The target was a START domain-containing protein from Serratia.

Target sequence: MKSKYILAFVSFAMTSSAFAQEKQLPEITSEYLSSFNTNGIEYSYPKVEVFMRLKKISEPMAVSVVFSICNSQRKIAWDRDLIQEVDVINDKETQGYTYQISGLDCSSLSSLPGDHDVERLRSRMTPWNPTTKAGSHK

Starting minibinder sequence: MLTIKEIAEEIIKIFKEEGAPKVADFIPYAVQLGAEELKEAIEIVEKLWDDSDDKEFLINFLKNKLKKME

In silico complex, binder last:
């Protein structure tokens, strides 16, 4: 009877199941993004929001963030569905860029010659819209 | 063979066109630079390129990359 309580305790060990249900930004991706000077990085599955300490985000800056995320996928292959949107946002949260790009897209991009990667990213890029910020709804 | 100045000018061009990670991949592949030559190229970019947020962004990224080489 007491040993079966251990099985029930293990089954009630909701920590593993609960953490597995709540998607998290891959640790390797956080490490790669730590090279940028940010005010913070927020993850709301499947969206990554990168808040830069810059007044204005240029396209080369935004592309740099996206490529760093994709390089983390090549370093340690995380579940490709964990990221499907990347927002790169200025310090006052008034301007930036949004990329509709997944971990699968990252694999496709990295297999091409360098000069074609940016064109593919631009086709998935739009100006960031502040109304899409996580938690800005209501 | 490219001079250090020509390497710095190419670094700026690649950043503007393809972003900072592509610069980092270009340097060791295209010009066989070691850590000391990369430091020199960074210093020349600091001198050649007018101050801007793009310049500061790129320089900080390259310096962080350089730390990982050591």
């Amino acid at each position: 009877m007491k040993s079966k309580y251990i099985l029930a305790f293990v089954s009630f060990a909701m920590t593993s199941s609960a953490f597995a249900q709540e998607k998290q930004l891959p640790e390797i991706t956080s490490e790669y993004l730590s090279s940028f000077n940010t005010n913070g990085i927020e993850y709301s599955y499947p969206k990554v929001e990168v808040f830069m300490r810059l007044k204005k985000i240029s396209e080369p800056m935004a592309v740099s963030v996206v490529f760093s995320i994709c390089n983390s996928q090549r370093k340690i292959a995380w579940d490709r569905d964990l990221i499907q949107e990347v927002d790169v946002i200025n310090d006052k949260e008034t301007q930036g860029y949004t990329y509709q790009i997944s971990g699968l897209d990252c694999s496709s991009l990295s297999s091409l010659p360098g000069d074609h990667d940016v064109e593919r990213l631009r086709s998935r890029m739009t100006p960031w819209n502040p109304t899409t910020k996580a938690g800005s709804h209501k | 063979m490219l001079t250090i100045k020509e390497i710095a000018e190419e670094i700026i061009k690649i950043f503007k066109e393809e972003g900072a990670p592509k610069v980092a991949d270009f340097i060791p592949y295209a010009v066989q630079l070691g850590a000391e030559e990369l430091k020199e190229a960074i210093e020349i970019v600091e001198k050649l390129w007018d101050d801007s947020d793009d310049k500061e962004f790129l320089i900080n990224f390259l310096k962080n990359k350089l730390k990982k080489m050591e």

All structures and effects on binding described here were computed, not measured.

Round 1 tested F57I, in the binder's fourth helix, and predicted binding was far weaker. Phe57 had rested against the target's Phe36, Met52, Met61 and Ser64, whereas the variant could not be placed reliably. A smaller, branched side chain probably failed to fill this largely hydrophobic patch.

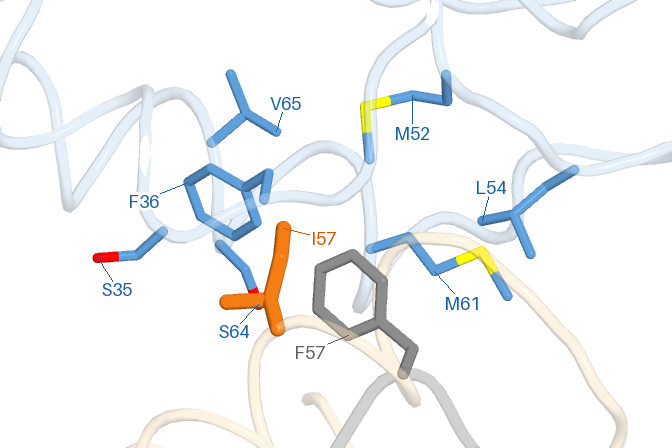
F57I overlaid on the parent's pose, with the old side chain in gray, the new one in orange and target residues including Phe36, Met52 and Met61 in blue. These views use one predicted model apiece and draw its polar contacts as dashes; some don't hold up in repeat predictions, and the text doesn't count them.

In round 2, E18V/K22R/D53Y was expected to reduce affinity sharply. Glu18 had touched target Val118, Lys22 had lain against target Phe67 and formed a salt bridge with target Asp117, and Asp53 had met target Leu54. No dependable binding mode emerged, and the loss could not be assigned to any one edit.

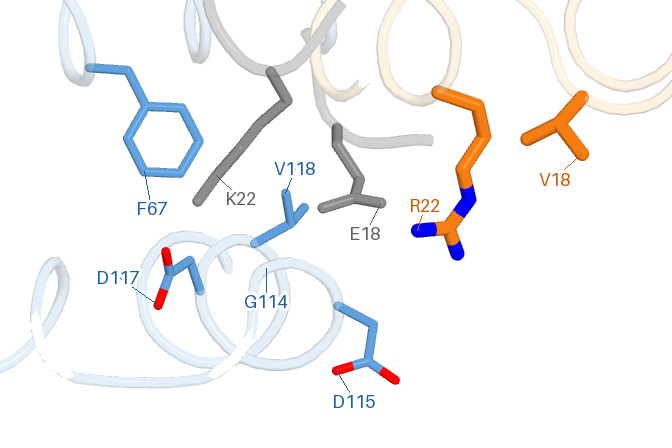
K22R and E18V overlaid on the parent's pose, near target Phe67, Asp117 and Val118.

L2E/E18K/A20L, in round 3, was predicted to bind more weakly. Leu2, in a binder loop, had made no lasting contact, while Glu18 had met target Val118 and the Ala20 backbone had hydrogen-bonded to target Ser64. Leucine may have crowded that close approach, but the variant's placement was uncertain and the edits were not separated.

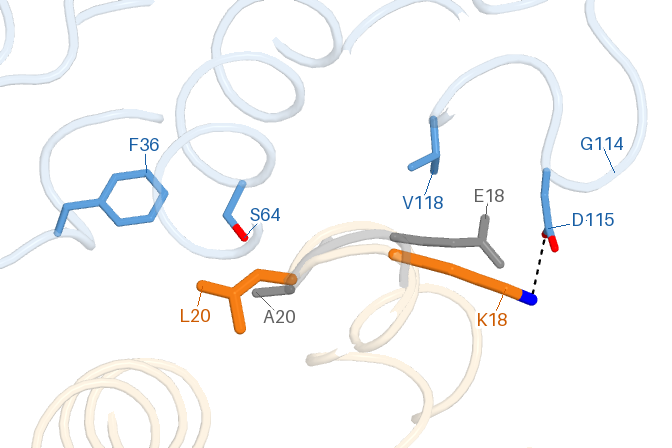
E18K and A20L with target Phe36, Ser64 and Val118.

Round 4 combined E18H/F57Y/K68H and was expected to hurt considerably. Lys68 had only grazed target Ser35, so disturbing Glu18 at target Val118 or Phe57 in the hydrophobic patch seemed the likelier cause. Tyrosine's hydroxyl is costly to bury without a partner, though there was no convincing complex to confirm this explanation.

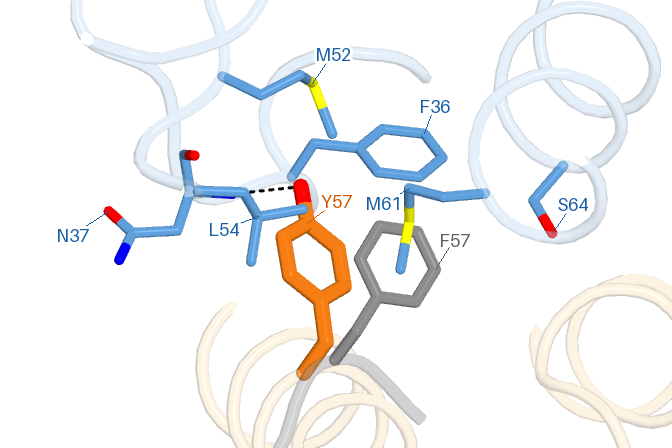
F57Y among target Phe36, Met52, Leu54 and Met61.

For E18R alone, in round 5, predicted binding was much weaker. The first helix's Glu18 had leaned on target Val118, and with arginine the binder found no clear position. The long side chain may have fitted poorly, but the contacts did not explain so large a loss.

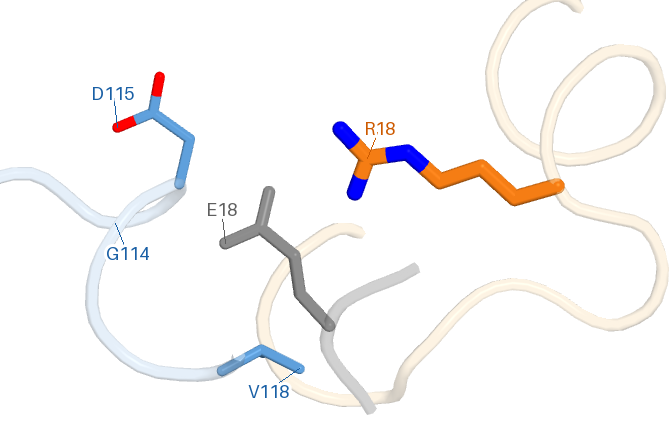
E18R overlaid on the parent's pose, beside target Gly114, Asp115 and Val118.

The round 6 edit, F61L, was predicted to diminish binding greatly. Phe61, a helical turn from the binder's Phe57, had pressed against target Phe36, and the variant had no trustworthy pose. Since leucine is also hydrophobic, the ring's size or flat face probably mattered.

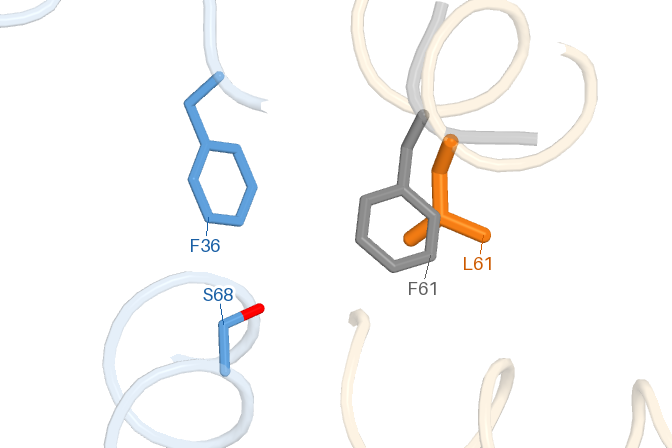
F61L overlaid on the parent's pose, with target Phe36 and Ser68.

Round 7 placed K22Q in the second helix and was expected to reduce affinity. Lys22 had combined packing against target Phe67 with a salt bridge to target Asp117. Neutral glutamine could not supply that charge pairing, which may be why the modelled complex became uncertain.

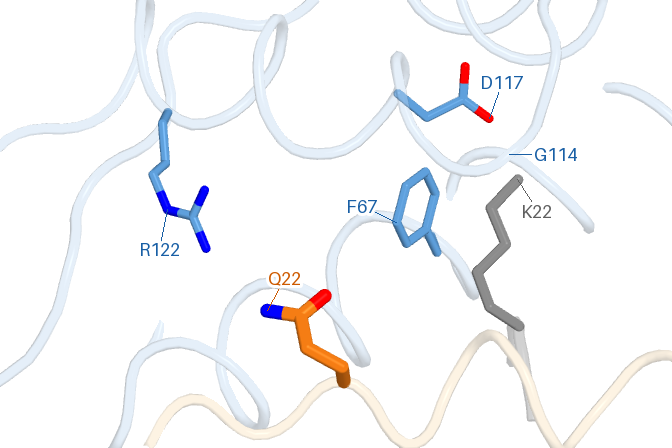
K22Q overlaid on the parent's pose, near target Phe67 and Asp117.

With G19R/F57L/K68R in round 8, the design was predicted to bind far more weakly. The binder's loop residue Gly19 had only brushed target Pro60 and Ser64, as Lys68 had target Ser35. No reliable arrangement remained. Removing the well-packed Phe57 ring was a plausible cause, although replacing a flexible glycine could also have strained the loop.

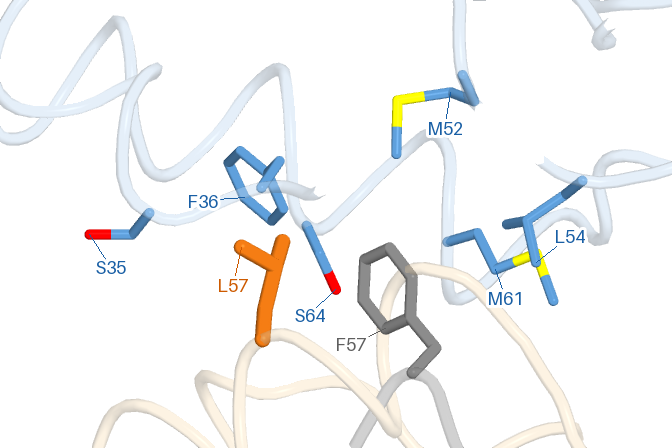
F57L overlaid on the parent's pose, among target Phe36, Met52 and Met61.

Round 9 tested N60F, which was predicted to boost binding greatly. Asn60, in the fourth helix, had lacked a steady partner, whereas phenylalanine lay across target Ser35, Phe36 and Asn37, apparently extending the aromatic surface of the binder's Phe57 and Phe61. Elsewhere, hydrogen bonds appeared from the Glu17 backbone to target Arg122 and from Asp53 to the backbone of target Lys56, and Glu56 settled against target Leu54. This variant became the parent sequence.

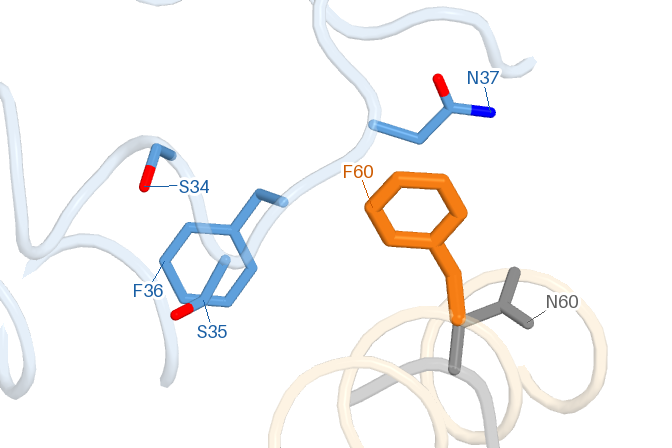
N60F beside target Ser34, Ser35, Phe36 and Asn37.

In round 10, E18K/A30D/N64A was predicted to bind more tightly. Lys18 kept the contact with target Val118 but lost glutamate's contact with target Pro113 and its hydrogen bond to the backbone of target Gly114. Ala64 rested against target Ser35, whose backbone Asn64 had hydrogen-bonded, and binder position 30 had no steady contact before or after. Lys22 also let go of target Ser110, Ser111 and Leu112. These changes, mostly losses, did not explain the gain, and no edit could be credited alone. All three were carried into the parent sequence.

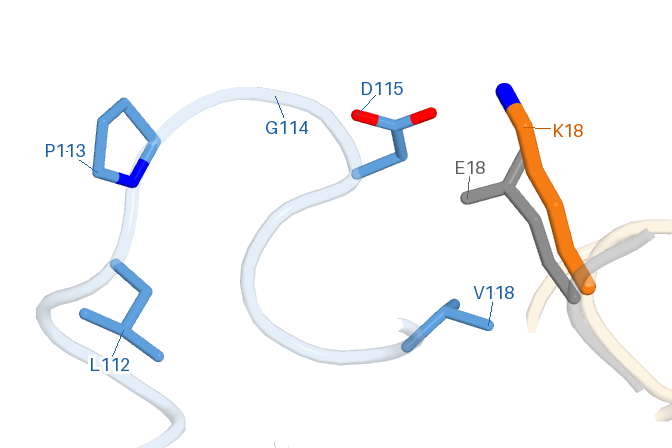
E18K near target Pro113, Gly114, Asp115 and Val118.

F60S followed in round 11, and predicted binding was far weaker. Where Phe60 had covered target Ser35, Phe36 and Asn37, serine scarcely reached Asn37. The small polar side chain presumably left that surface exposed.

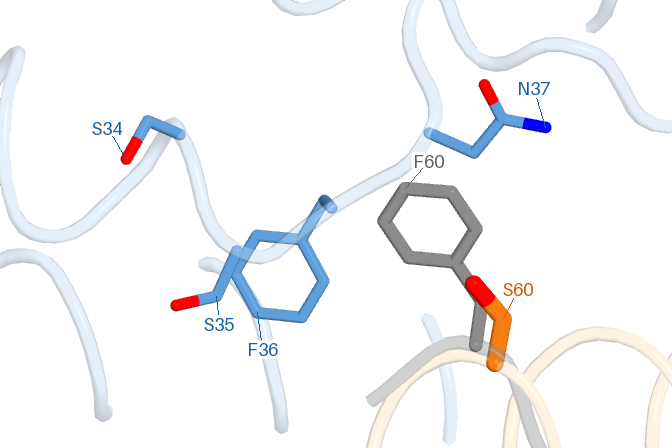
F60S with target Ser35, Phe36 and Asn37.

Round 12's K16E, in the first helix, left predicted binding essentially unchanged. Lys16 had only skimmed target Pro60 and Arg122, and Glu16 hydrogen-bonded to that arginine through its own backbone. Neither this bond nor the reversed charge brought an evident benefit, so the parent sequence kept lysine.

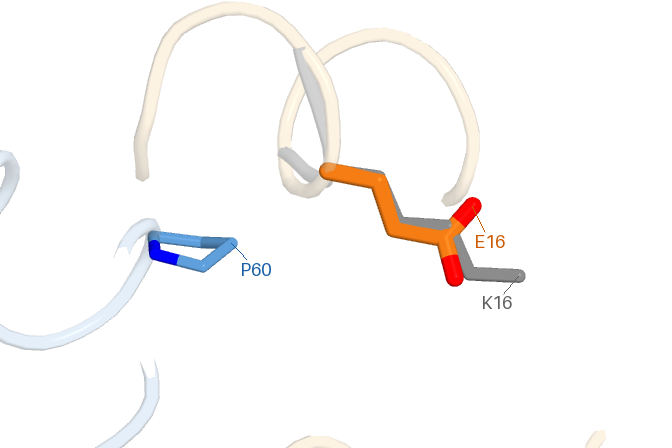
K16E beside target Pro60.

K18E/P21S/E56M, in round 13, was expected to hurt badly. In the parent sequence, Lys18 had met target Val118, Pro21 had nestled against target Ser64 and Phe67, and Glu56 had touched target Leu54. The variant's position was unresolved. Losing proline's rigid, nonpolar ring may have contributed, but that edit was not isolated.

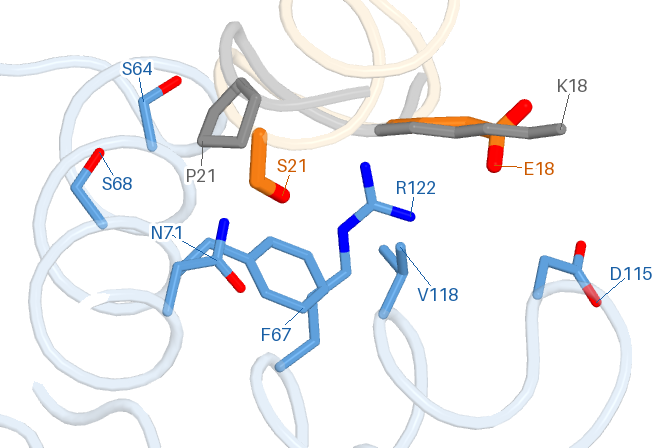
P21S and K18E overlaid on the parent's pose, near target Ser64, Phe67 and Val118.

With K16W in round 14, expected affinity stayed about the same. Tryptophan packed against target Pro60, which lysine had hardly reached, yet the added contact gave no clear advantage and was not kept. Together with K16E, this suggested a tolerant position at the rim of the interface.

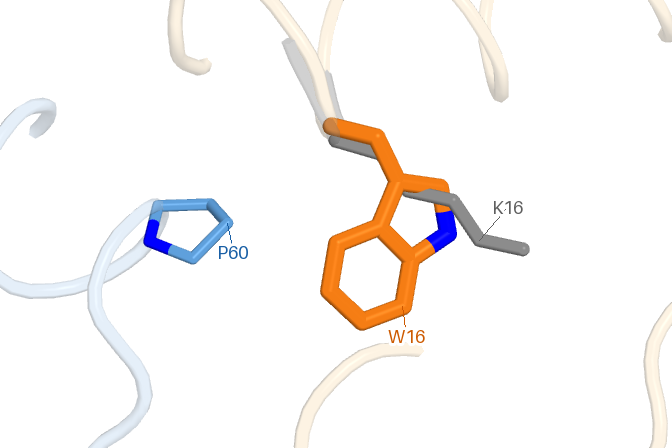
K16W next to target Pro60.

Round 15 introduced K18V and was predicted to diminish binding. Both side chains touched target Val118, so that contact did not explain the difference. Lysine's charge may have suited the nearby target Asp115, but arginine's poor showing in round 5, on an earlier parent sequence, argued against charge alone.

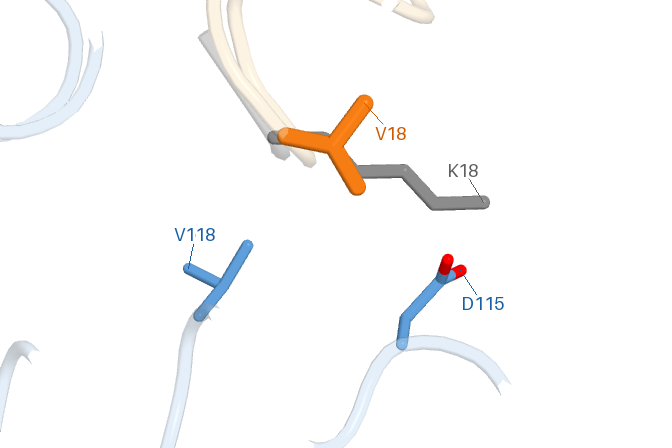
K18V with target Asp115 and Val118.

Round 16 tested F15L/F57Y/A64V, for which predicted binding was much weaker. Phe15 had sat against target Pro60, Ala64 against target Ser35, and Phe57 among target Phe36, Met52, Leu54, Met61 and Ser64. The variant gave no credible complex. That agreed with the earlier replacements of Phe57, although the other edits could have shared responsibility.

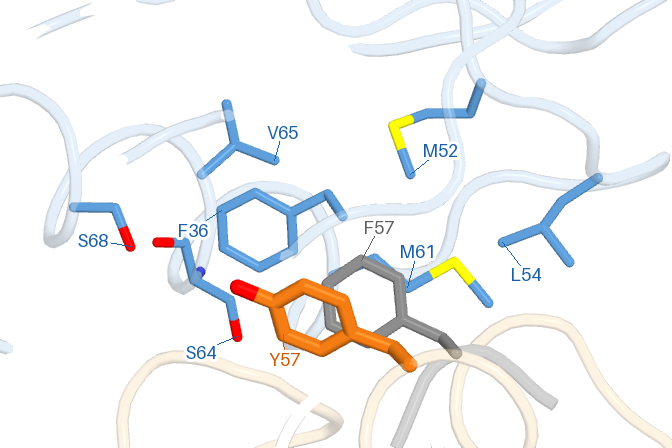
F57Y overlaid on the parent's pose, among target Phe36, Met52, Leu54 and Met61.

D53E/F60S/A64H, in round 17, was predicted to bind about as tightly as the parent sequence. Ser60 made no steady contact, and packing was lost between Asp54 and target Met61 and between Glu56 and target Leu54. However, Glu53 retained aspartate's contact with target Leu54 and its hydrogen bonds to the backbone of target Lys55 and Lys56, and also packed against Lys55. His64 both touched and hydrogen-bonded to target Ser35. Because F60S alone had been so costly, one or both companion edits probably compensated. The combination was not carried forward.

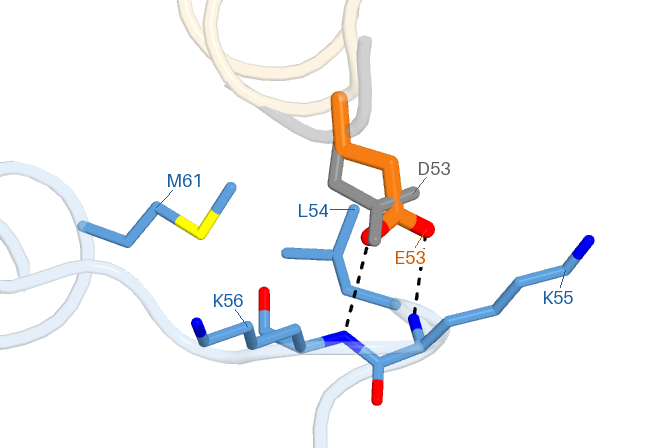
D53E beside target Leu54, Lys55, Lys56 and Met61.

In round 18, F60N restored the starting residue and was expected to reduce affinity. Asparagine only grazed target Ser35 and Asn37 and lacked the ring's contact with target Phe36, again suggesting that broad coverage mattered here.

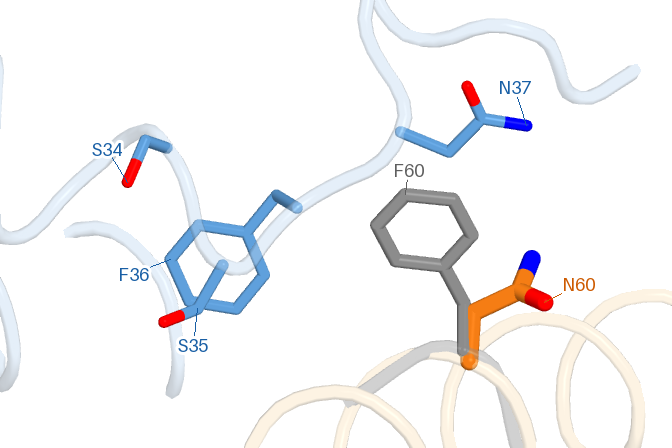
F60N near target Ser35, Phe36 and Asn37.

Round 19 tested F57W, which was predicted to bind far more weakly. Phe57 had fitted among target Phe36, Met52, Leu54, Met61 and Ser64, but the tryptophan variant had no well-defined placement. Its larger ring system was probably the wrong shape for the site, despite being aromatic.

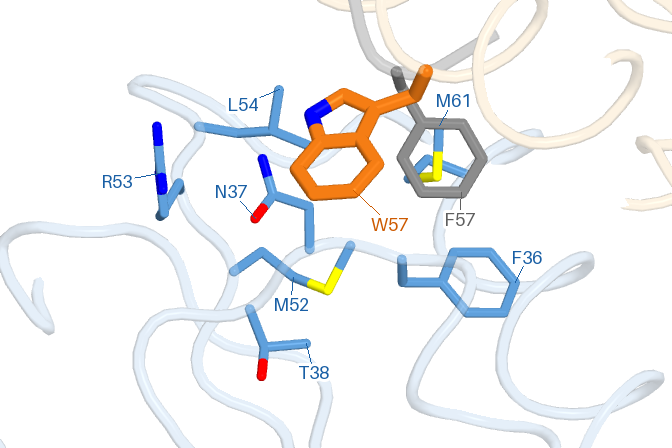
F57W among target Phe36, Met52, Leu54 and Met61.

The best-ranked variant was that of round 10, carrying E18K/A30D/N60F/N64A. Its predicted binding was far stronger than the starting design's, and its interface was modelled with confidence.

Its sequence: MLTIKEIAEEIIKIFKEKGAPKVADFIPYDVQLGAEELKEAIEIVEKLWDDSDDKEFLIFFLKAKLKKME

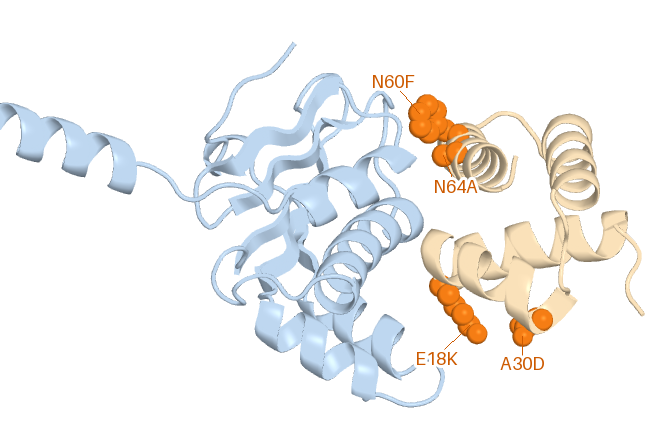
The whole final complex, with the target in pale blue, the binder in pale orange and the side chains that differ from the start as orange spheres.

Overall, the predictions favored a binder whose fourth helix presented phenylalanines at positions 57, 60 and 61 around target Phe36. Position 57, which also reached target Met52, Leu54 and Met61, appeared especially strict: isoleucine and tryptophan were each very costly, as was every combination containing leucine or tyrosine there. Position 61 did not tolerate leucine. At position 60, phenylalanine gave the clearest predicted gain, and small polar residues fared worse except when serine came with D53E/A64H. Around this core, the favored design used acidic residues at 53 and 54 to hydrogen-bond to the target loop holding Lys55, Lys56 and Ser58, and alanine at 64 to meet target Ser35.

On the first two helices, the predictions favored lysine over neutral glutamine at position 22, facing target Phe67 and Asp117. At position 18, beside target Val118, they favored lysine over valine and disfavored arginine. The binder's Phe15 against target Pro60, and its Ala20 and Pro21 near target Ser64, seemed worth preserving, though they were changed only in combinations. Extra bulk or reversed charge at binder position 16 made little difference. The main changes to avoid were reshaping the aromatic cluster and removing the positive charge opposite target Asp117.